Side-chain changes in a nanobody against a Streptomyces cellostaticus acyl carrier protein

Target acyl carrier protein: MSVDNVEQPCWDEKFDSVLRQILPELPAVTPEIWDRELRALGLNSVKMVELLLRLETAYGTTLFDDDLDHRHFSTPRTMWDFVARRVNLDAAK

Starting nanobody: QVQLVESGGGLVQAGDSLRLSCAASGRTSGLLLMGWFRQAPGKERERVASIFLYFGMPDYADSVKGRFTISRDNAKRTLYLQMNTLKPEDTAVYYCAAFDRSRRWYWGQGTQVTVSS

The two are predicted to dock like this:
Amino acid sequence: MSVDNVEQPCWDEKFDSVLRQILPELPAVTPEIWDRELRALGLNSVKMVELLLRLETAYGTTLFDDDLDHRHFSTPRTMWDFVARRVNLDAAK
Amino acid sequence: QVQLVESGGGLVQAGDSLRLSCAASGRTSGLLLMGWFRQAPGKERERVASIFLYFGMPDYADSVKGRFTISRDNAKRTLYLQMNTLKPEDTAVYYCAAFDRSRRWYWGQGTQVTVSS
Repeated sequence: MSVDNVEQPCWDEKFDSVLRQILPELPAVTPEIWDRELRALGLNSVKMVELLLRLETAYGTTLFDDDLDHRHFSTPRTMWDFVARRVNLDAAK
Repeated sequence: QVQLVESGGGLVQAGDSLRLSCAASGRTSGLLLMGWFRQAPGKERERVASIFLYFGMPDYADSVKGRFTISRDNAKRTLYLQMNTLKPEDTAVYYCAAFDRSRRWYWGQGTQVTVSS
């Protein structure tokens, strides 16, 4: 594990806090964790629903719509990319 | 708001199959997740299988993986649990459950499944 892998997560602190509320045994954020399968990190369908609801609340955005796709939730990084895109679109309105 | 009615339970022998059905009625458009839970006497209620309704992400308890299959028929608003290779340890009251955007759980009355050796 290189020192560079522990400097900064690819996501903001708000996302990190919500993710850890749902997956409290999540280790320190490194590139290895960013691309780990969320199911391997302990995410199931119940936790997925709660995670999405908490993210909607935290960012004041709608995630449950036609763009929601299972591939957005493969890893923490793909989920963050989806959330960040939605937040940026809402800000442009 | 949402009513869930289970059916299909009964008494079977070990090794048999059984299919549970759950009919959902009322305001079902806001549902995010449906699932099957079970409770054996003297035990806590446990999740057996659940499915994220947006894109059909099923999950199973380790004790039923490979034997049980959750599925749904959106046109009929029905959730199914196909239970194969039943064991006496599967004996329980099985509950259909649903979870909506307001973080509310809805529960059916339950259906008894009894597996004799």

The target's site centered on a hydrophobic patch of helical Met48, Val49, Leu52 and Leu53 and loop residues Phe64 and Leu68. Around it lay polar groups, including Arg39, Ser45, Glu50 and Glu56. The binder approached with all three CDR loops, and numbering runs sequentially along each chain. No experiment stands behind these structures or binding outcomes; all are predictions. Each candidate changed binder residues in the working design, the best so far, and was compared with it.

The first candidate was Arg103→Glu in CDR3. The arginine had formed a salt bridge with target Glu50 and rested on Leu53, close to the like-charged Arg54. The change was predicted to be neutral and was not kept. Glutamate gave up the bridge but still reached Leu53, suggesting that the bridge was dispensable or that escaping the repulsion offset its loss.

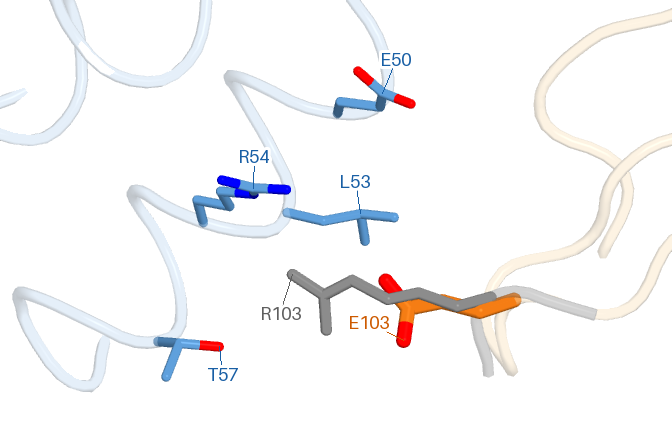
Arg103→Glu beside target Glu50, Leu53 and Arg54, with the old side chain gray, the new one orange and target residues blue. These views use one predicted model apiece and draw its polar contacts as dashes; some don't hold up in repeat predictions, and the text doesn't count them.

Arg101→Trp replaced another CDR3 arginine, which paired with target Glu56 and lay against Phe64. This candidate scored far below the working design. Tryptophan found no lasting contact, so its larger hydrophobic surface apparently offered nothing in exchange for the salt bridge.

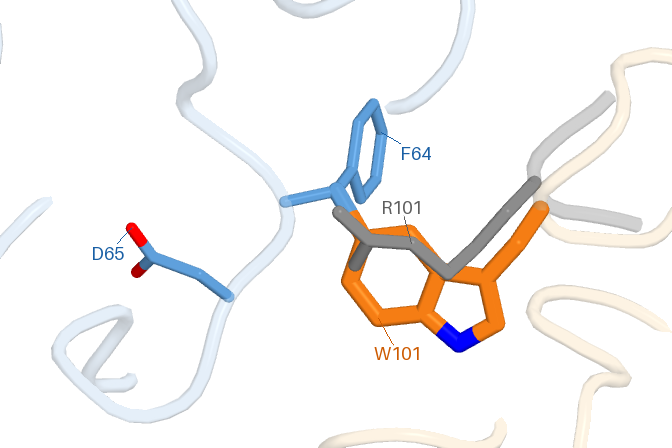
Arg101→Trp near target Phe64 and Asp65, with the old binder laid onto the new pose.

Phe52→Tyr/Tyr54→Arg/Phe55→Tyr altered the CDR2 aromatics. On the target, Phe52 had covered Met48, Val49, Leu52, Phe64 and Leu68; Tyr54 had touched Phe64 and Leu68; and Phe55 had spanned Leu68, Asp69, His70 and Phe73. The combination was predicted to be deleterious. All three newcomers hydrogen-bonded to target backbone, and the arginine bridged to Asp66. However, Tyr52 lost Leu52, Phe64 and Leu68, and Tyr55 lost His70 and Phe73. The polar gains probably did not repay the lost hydrophobic cover.

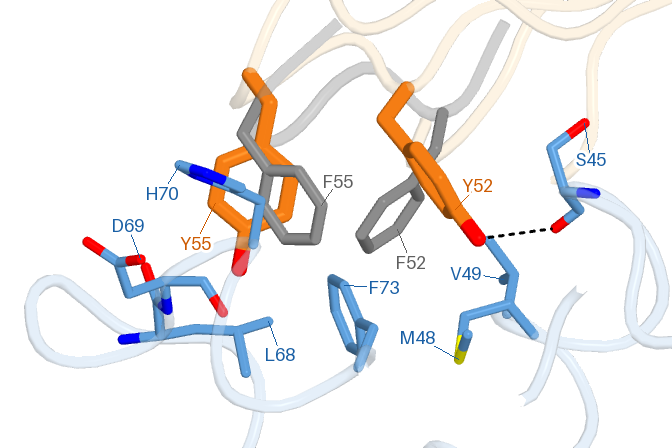
Phe52→Tyr/Phe55→Tyr among target Ser45, Met48, Val49, Leu68, His70 and Phe73.

Next came Tyr54→Arg/Asp59→Thr/Arg101→Tyr. Besides the tyrosine over target Phe64 and Leu68 and the arginine paired with Glu56, this involved CDR2's Asp59, which bridged to target Arg39 and hydrogen-bonded to both the side chain and backbone of Ser45. The candidate scored far lower, and no reliable binding arrangement emerged. Removing two salt bridges at once was a plausible cause, though no change was isolated.

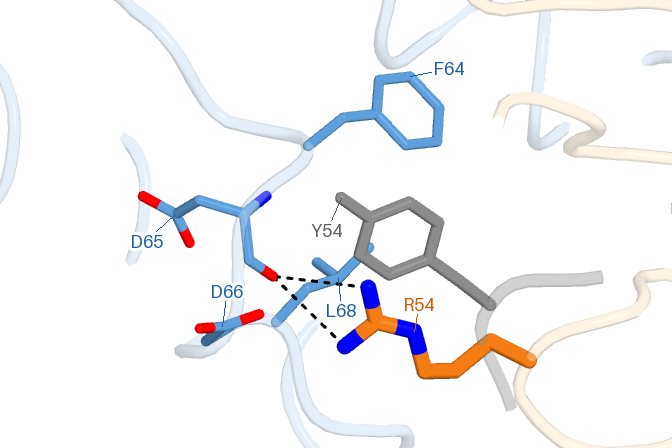
Tyr54→Arg with target Phe64, Asp65, Asp66 and Leu68.

Leu32→Val/Phe52→Lys/Met57→Lys involved CDR1's Leu32, which touched target Val49, Leu53 and Phe64, the central Phe52, and CDR2's Met57, which lay along target Arg39, Asn44 and Met48. It was predicted to be strongly deleterious. The model could not place the binder with confidence, perhaps because one lysine faced the hydrophobic patch and the other the positive Arg39.

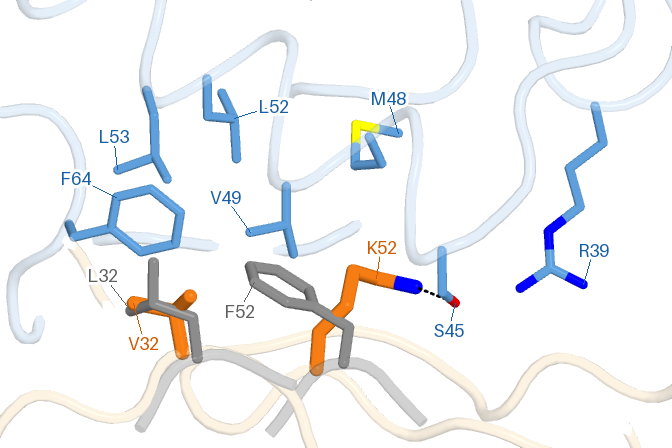
Phe52→Lys/Leu32→Val near target Met48, Val49, Leu52, Leu53 and Phe64.

In Leu33→Phe/Phe55→Tyr/Arg101→Ser, the CDR1 leucine had sat against target Ser45, Val46 and Val49, the phenylalanine against His70 and its neighbors, and the arginine against Glu56 and Phe64. The result scored far below the working design, with its docking uncertain. Crowding by the new ring at position 33 and loss of the salt bridge could both have contributed.

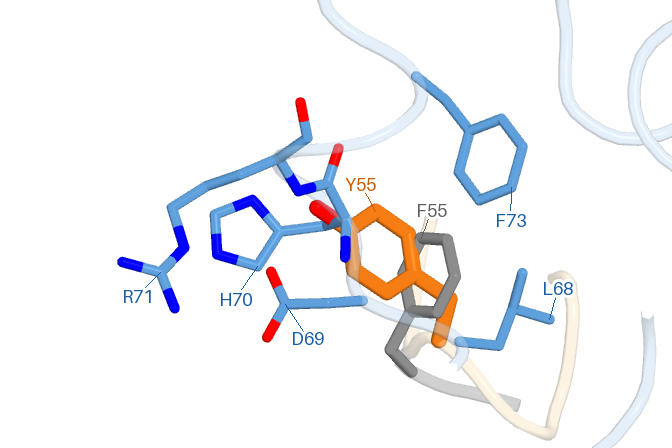
Phe55→Tyr near target Leu68, Asp69, His70 and Phe73, with the variant laid onto the earlier design's pose.

Pro58→Arg changed a CDR2 residue whose contact was a backbone hydrogen bond to target Arg39. It was predicted to be beneficial and became the working design. Arginine kept that bond and added no contact of its own, so its interactions did not explain the gain. Freeing the loop from proline's constraint was one possibility.

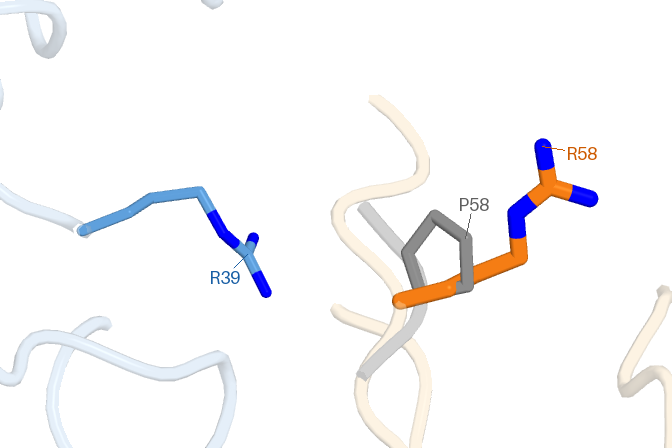
Pro58→Arg beside target Arg39.

Arg103→Val put a short, branched side chain in place of the arginine touching target Glu50 and Leu53. It scored below the working design. Valine only grazed Leu53, and binder Met57 lost a contact with target Leu43. Since glutamate had shed the same salt bridge without penalty, reach toward Leu53 seemed to matter more than charge.

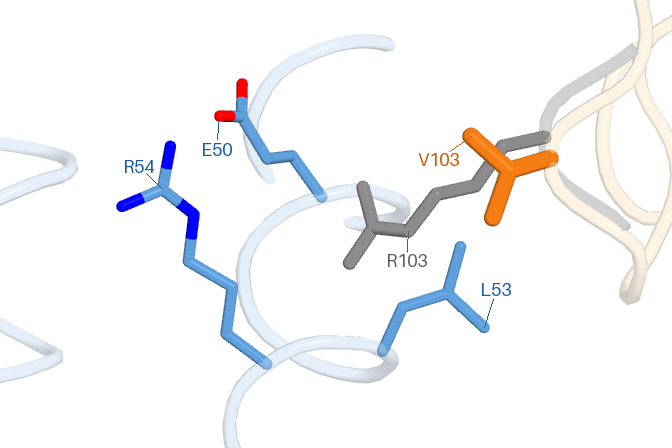
Arg103→Val with target Glu50, Leu53 and Arg54.

Ser29→Pro/Tyr54→Phe/Phe99→Leu spanned all three loops. Ser29 had no regular partner, Tyr54 now touched target Phe64, Asp65 and Leu68, and Phe99 met Val49 and Leu53. This candidate scored above the working design and replaced it, retaining Arg58. Pro29 stayed off the target, Phe54 kept Phe64 and Leu68, and Leu99 kept only Val49, while binder Arg101 left Phe64. Fewer contacts did not explain the gain. Proline may have stiffened CDR1, or phenylalanine better suited its hydrophobic neighbors, but the effects were inseparable.

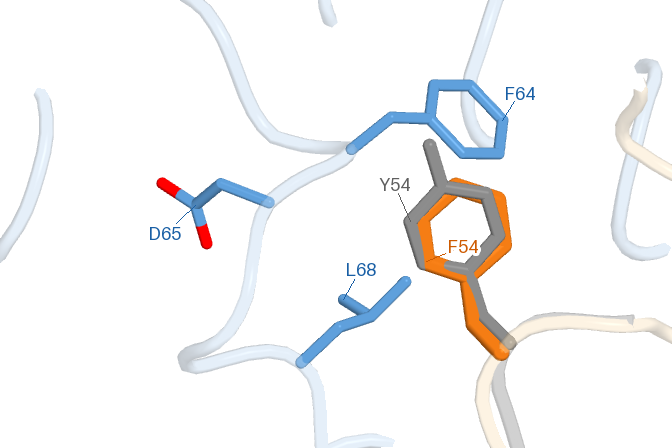
Tyr54→Phe with target Phe64, Asp65 and Leu68.

Leu32→His/Leu33→Phe/Phe55→Leu exchanged both CDR1 leucines, which flanked target Val49, and the ring that reached His70 and Phe73. The set was predicted to be highly deleterious and yielded no trustworthy complex. Added polarity and bulk in CDR1, or shorter reach in CDR2, may have spoiled the fit.

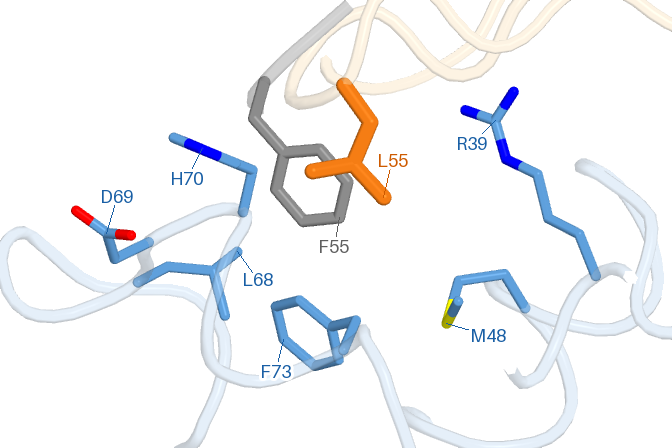
Phe55→Leu near target Leu68, Asp69, His70 and Phe73.

Leu33→Phe/Phe52→Tyr/Met57→Leu changed three residues around the target helix bearing Val49 and Met48, with the methionine by then also touching Leu43 and Ser45. It scored far lower, and the binder's position was unresolved. Every candidate containing Phe33 had ended this way, hinting at limited room there, although that change was never tested alone.

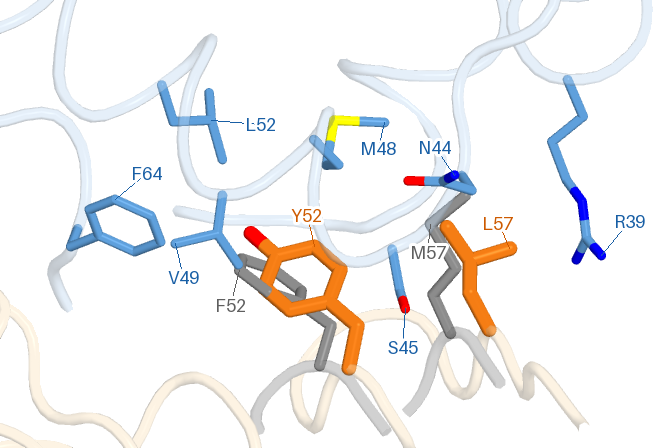
Phe52→Tyr/Met57→Leu around target Arg39, Ser45, Met48, Val49 and Phe64.

Phe54→Tyr/Leu99→Phe/Arg103→Glu restored two starting residues, at positions facing target Phe64 and Leu68 and target Val49 respectively, and replaced the arginine paired with Glu50. It was predicted to be deleterious. The restored rings kept those partners, and glutamate touched Leu53. Because Arg103→Glu had been neutral in the starting design, the reversions were the likelier cause, though the contacts did not show why.

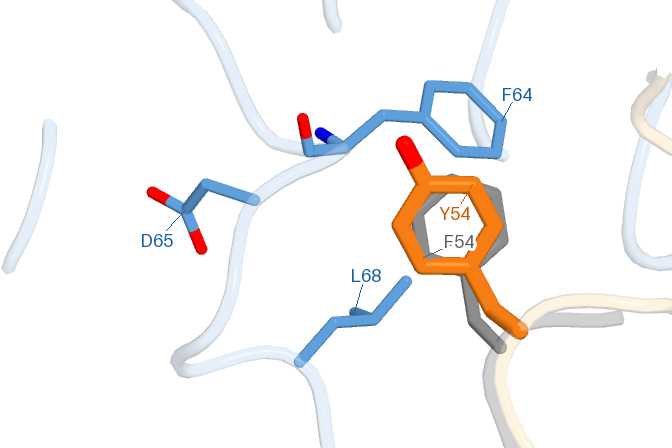
Phe54→Tyr beside target Phe64, Asp65 and Leu68.

Phe54→Tyr/Arg58→Thr/Ser102→Gly involved the ring over target Phe64 and Leu68, the residue whose backbone bonded to Arg39, and a CDR3 serine with no consistent partner. The candidate scored well below the working design, a large drop. Tyrosine held the same contacts and glycine made none, while threonine lost the Arg39 bond and merely brushed Ser45. That loss, or a looser CDR3, might have been responsible.

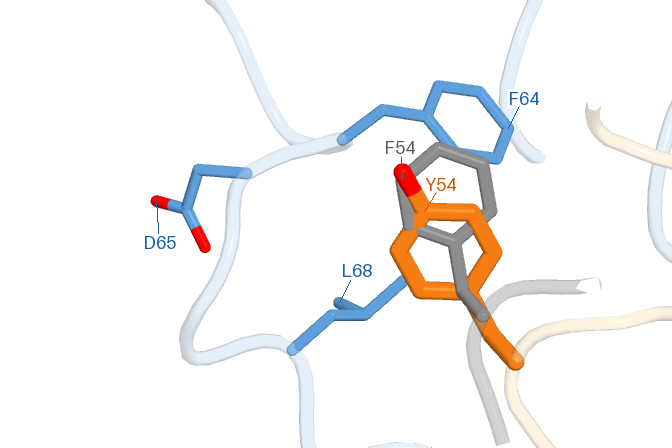
Phe54→Tyr against target Phe64, Asp65 and Leu68.

Phe55→His/Leu99→Met/Arg101→Lys substituted related side chains at contacts with the target's Leu68-to-Phe73 stretch, Val49 and Glu56, respectively. Together they were predicted to be strongly deleterious. Methionine kept Val49, but histidine retained only His70 and Phe73, and binder Phe52 shifted away from target Leu68. Lysine made no bridge to Glu56, suggesting that positive charge without arginine's length and geometry was insufficient, though the blame could have been shared.

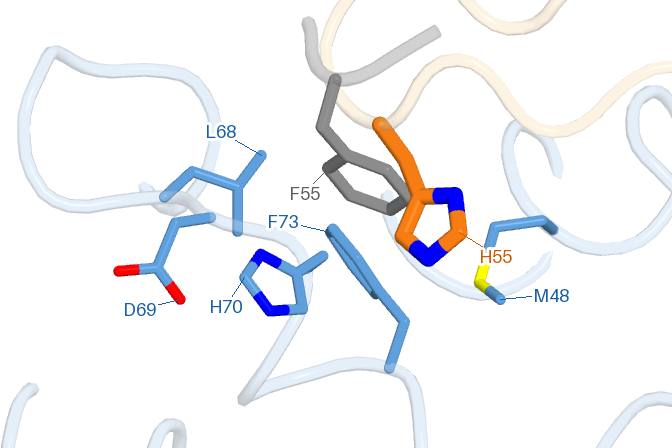
Phe55→His with target Leu68, Asp69, His70 and Phe73.

Leu33→Gln placed an amide where leucine had met target Ser45, Val46 and Val49. It scored far below the working design. Glutamine hydrogen-bonded to Ser45's side chain and backbone and still touched both valines, but binder Leu99 lost Val49 and Met57 lost Leu43. The new bonds probably could not cover the cost of burying a polar group against the valines.

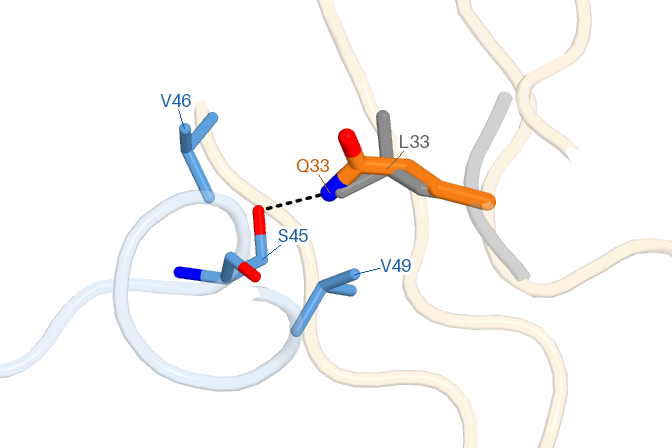
Leu33→Gln against target Ser45, Val46 and Val49.

Arg101→Thr shortened a residue whose only remaining contact was the salt bridge to target Glu56. The change was predicted to be severely deleterious. Threonine did not engage the target, and binder Phe52 lost Leu52 and Leu68, although Arg103 gained hydrogen bonds to target Leu53 and Thr57. Taken with the tryptophan result, this suggested that the bridge helped hold the wider interface in register.

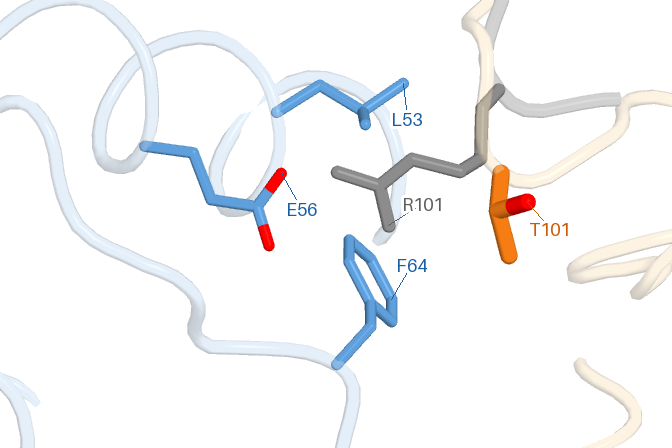
Arg101→Thr near target Leu53, Glu56 and Phe64.

Phe52→Trp/Arg58→Phe/Arg101→Gly altered the ring at the center of the hydrophobic patch and the binder's links to target Arg39 and Glu56. It scored far lower, and the modelled docking was unreliable. Losing Arg101 might have sufficed, so tryptophan's fit at position 52 remained an open question.

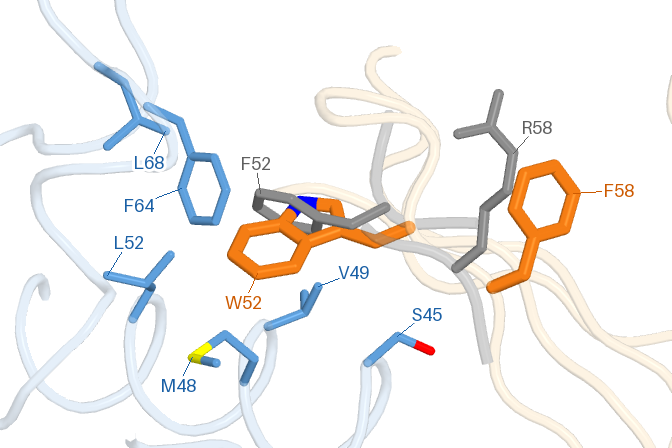
Phe52→Trp/Arg58→Phe with target Met48, Val49, Leu52, Phe64 and Leu68.

Leu32→Gln changed the leucine lying among target Val49, Leu53 and Phe64. It was predicted to be strongly deleterious. Glutamine lost Leu53 and formed no hydrogen bond with the target. Despite some new CDR3 contacts, binder Phe52 left Leu68 and Arg58 lost its bond to Arg39. An amide apparently suited this wholly hydrophobic spot poorly.

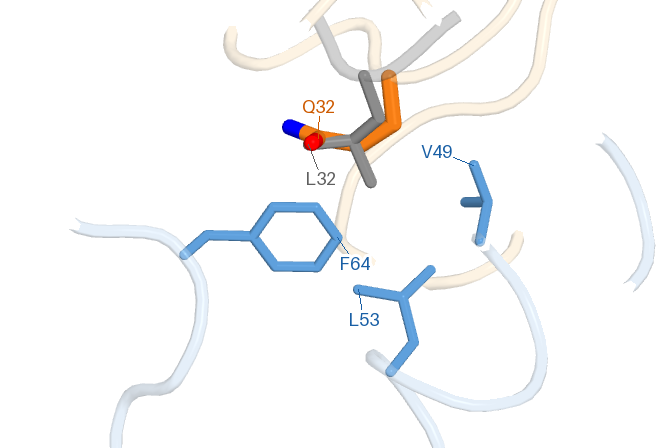
Leu32→Gln among target Val49, Leu53 and Phe64.

The best design carried Ser29→Pro/Tyr54→Phe/Pro58→Arg/Phe99→Leu. It scored far above the start, with a confidently predicted interface.

Final nanobody: QVQLVESGGGLVQAGDSLRLSCAASGRTPGLLLMGWFRQAPGKERERVASIFLFFGMRDYADSVKGRFTISRDNAKRTLYLQMNTLKPEDTAVYYCAALDRSRRWYWGQGTQVTVSS

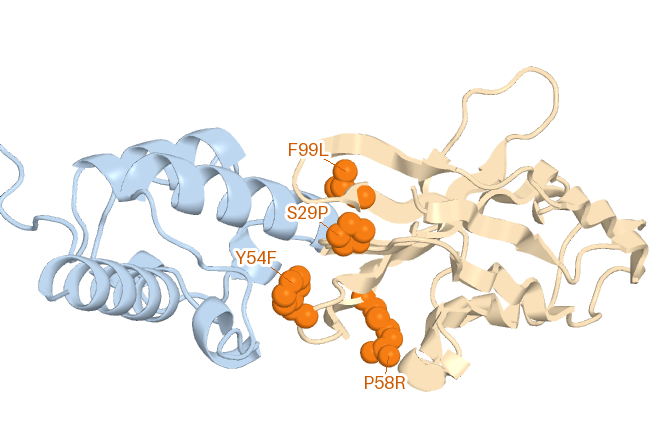
The final complex, with the target pale blue, the binder pale orange and side chains that differ from the start as orange spheres.

The predictions favored a hydrophobic center held by charged edges. Binder Leu32 and Leu33 belonged against the target's Val49 helix, with Phe52, Phe54 and Phe55 covering the surface from Met48 to Phe64, Leu68 and Phe73, and Met57 and Leu99 alongside. Support was most direct for the CDR1 leucines, since the others were changed only in groups.

At the edges, the predictions favored binder Arg101 paired with target Glu56, and Arg58 over proline beside target Arg39. Binder Asp59 and Ser50 supplied hydrogen bonds to target Ser45, with Asp59 also bridging to Arg39, though neither was tested alone. Binder position 103 appeared to need length to reach target Leu53 more than a particular charge. The changes to avoid were polar side chains over the hydrophobic patch, even ones that gained hydrogen bonds, replacement of Arg101 and, less certainly, extra bulk at position 33.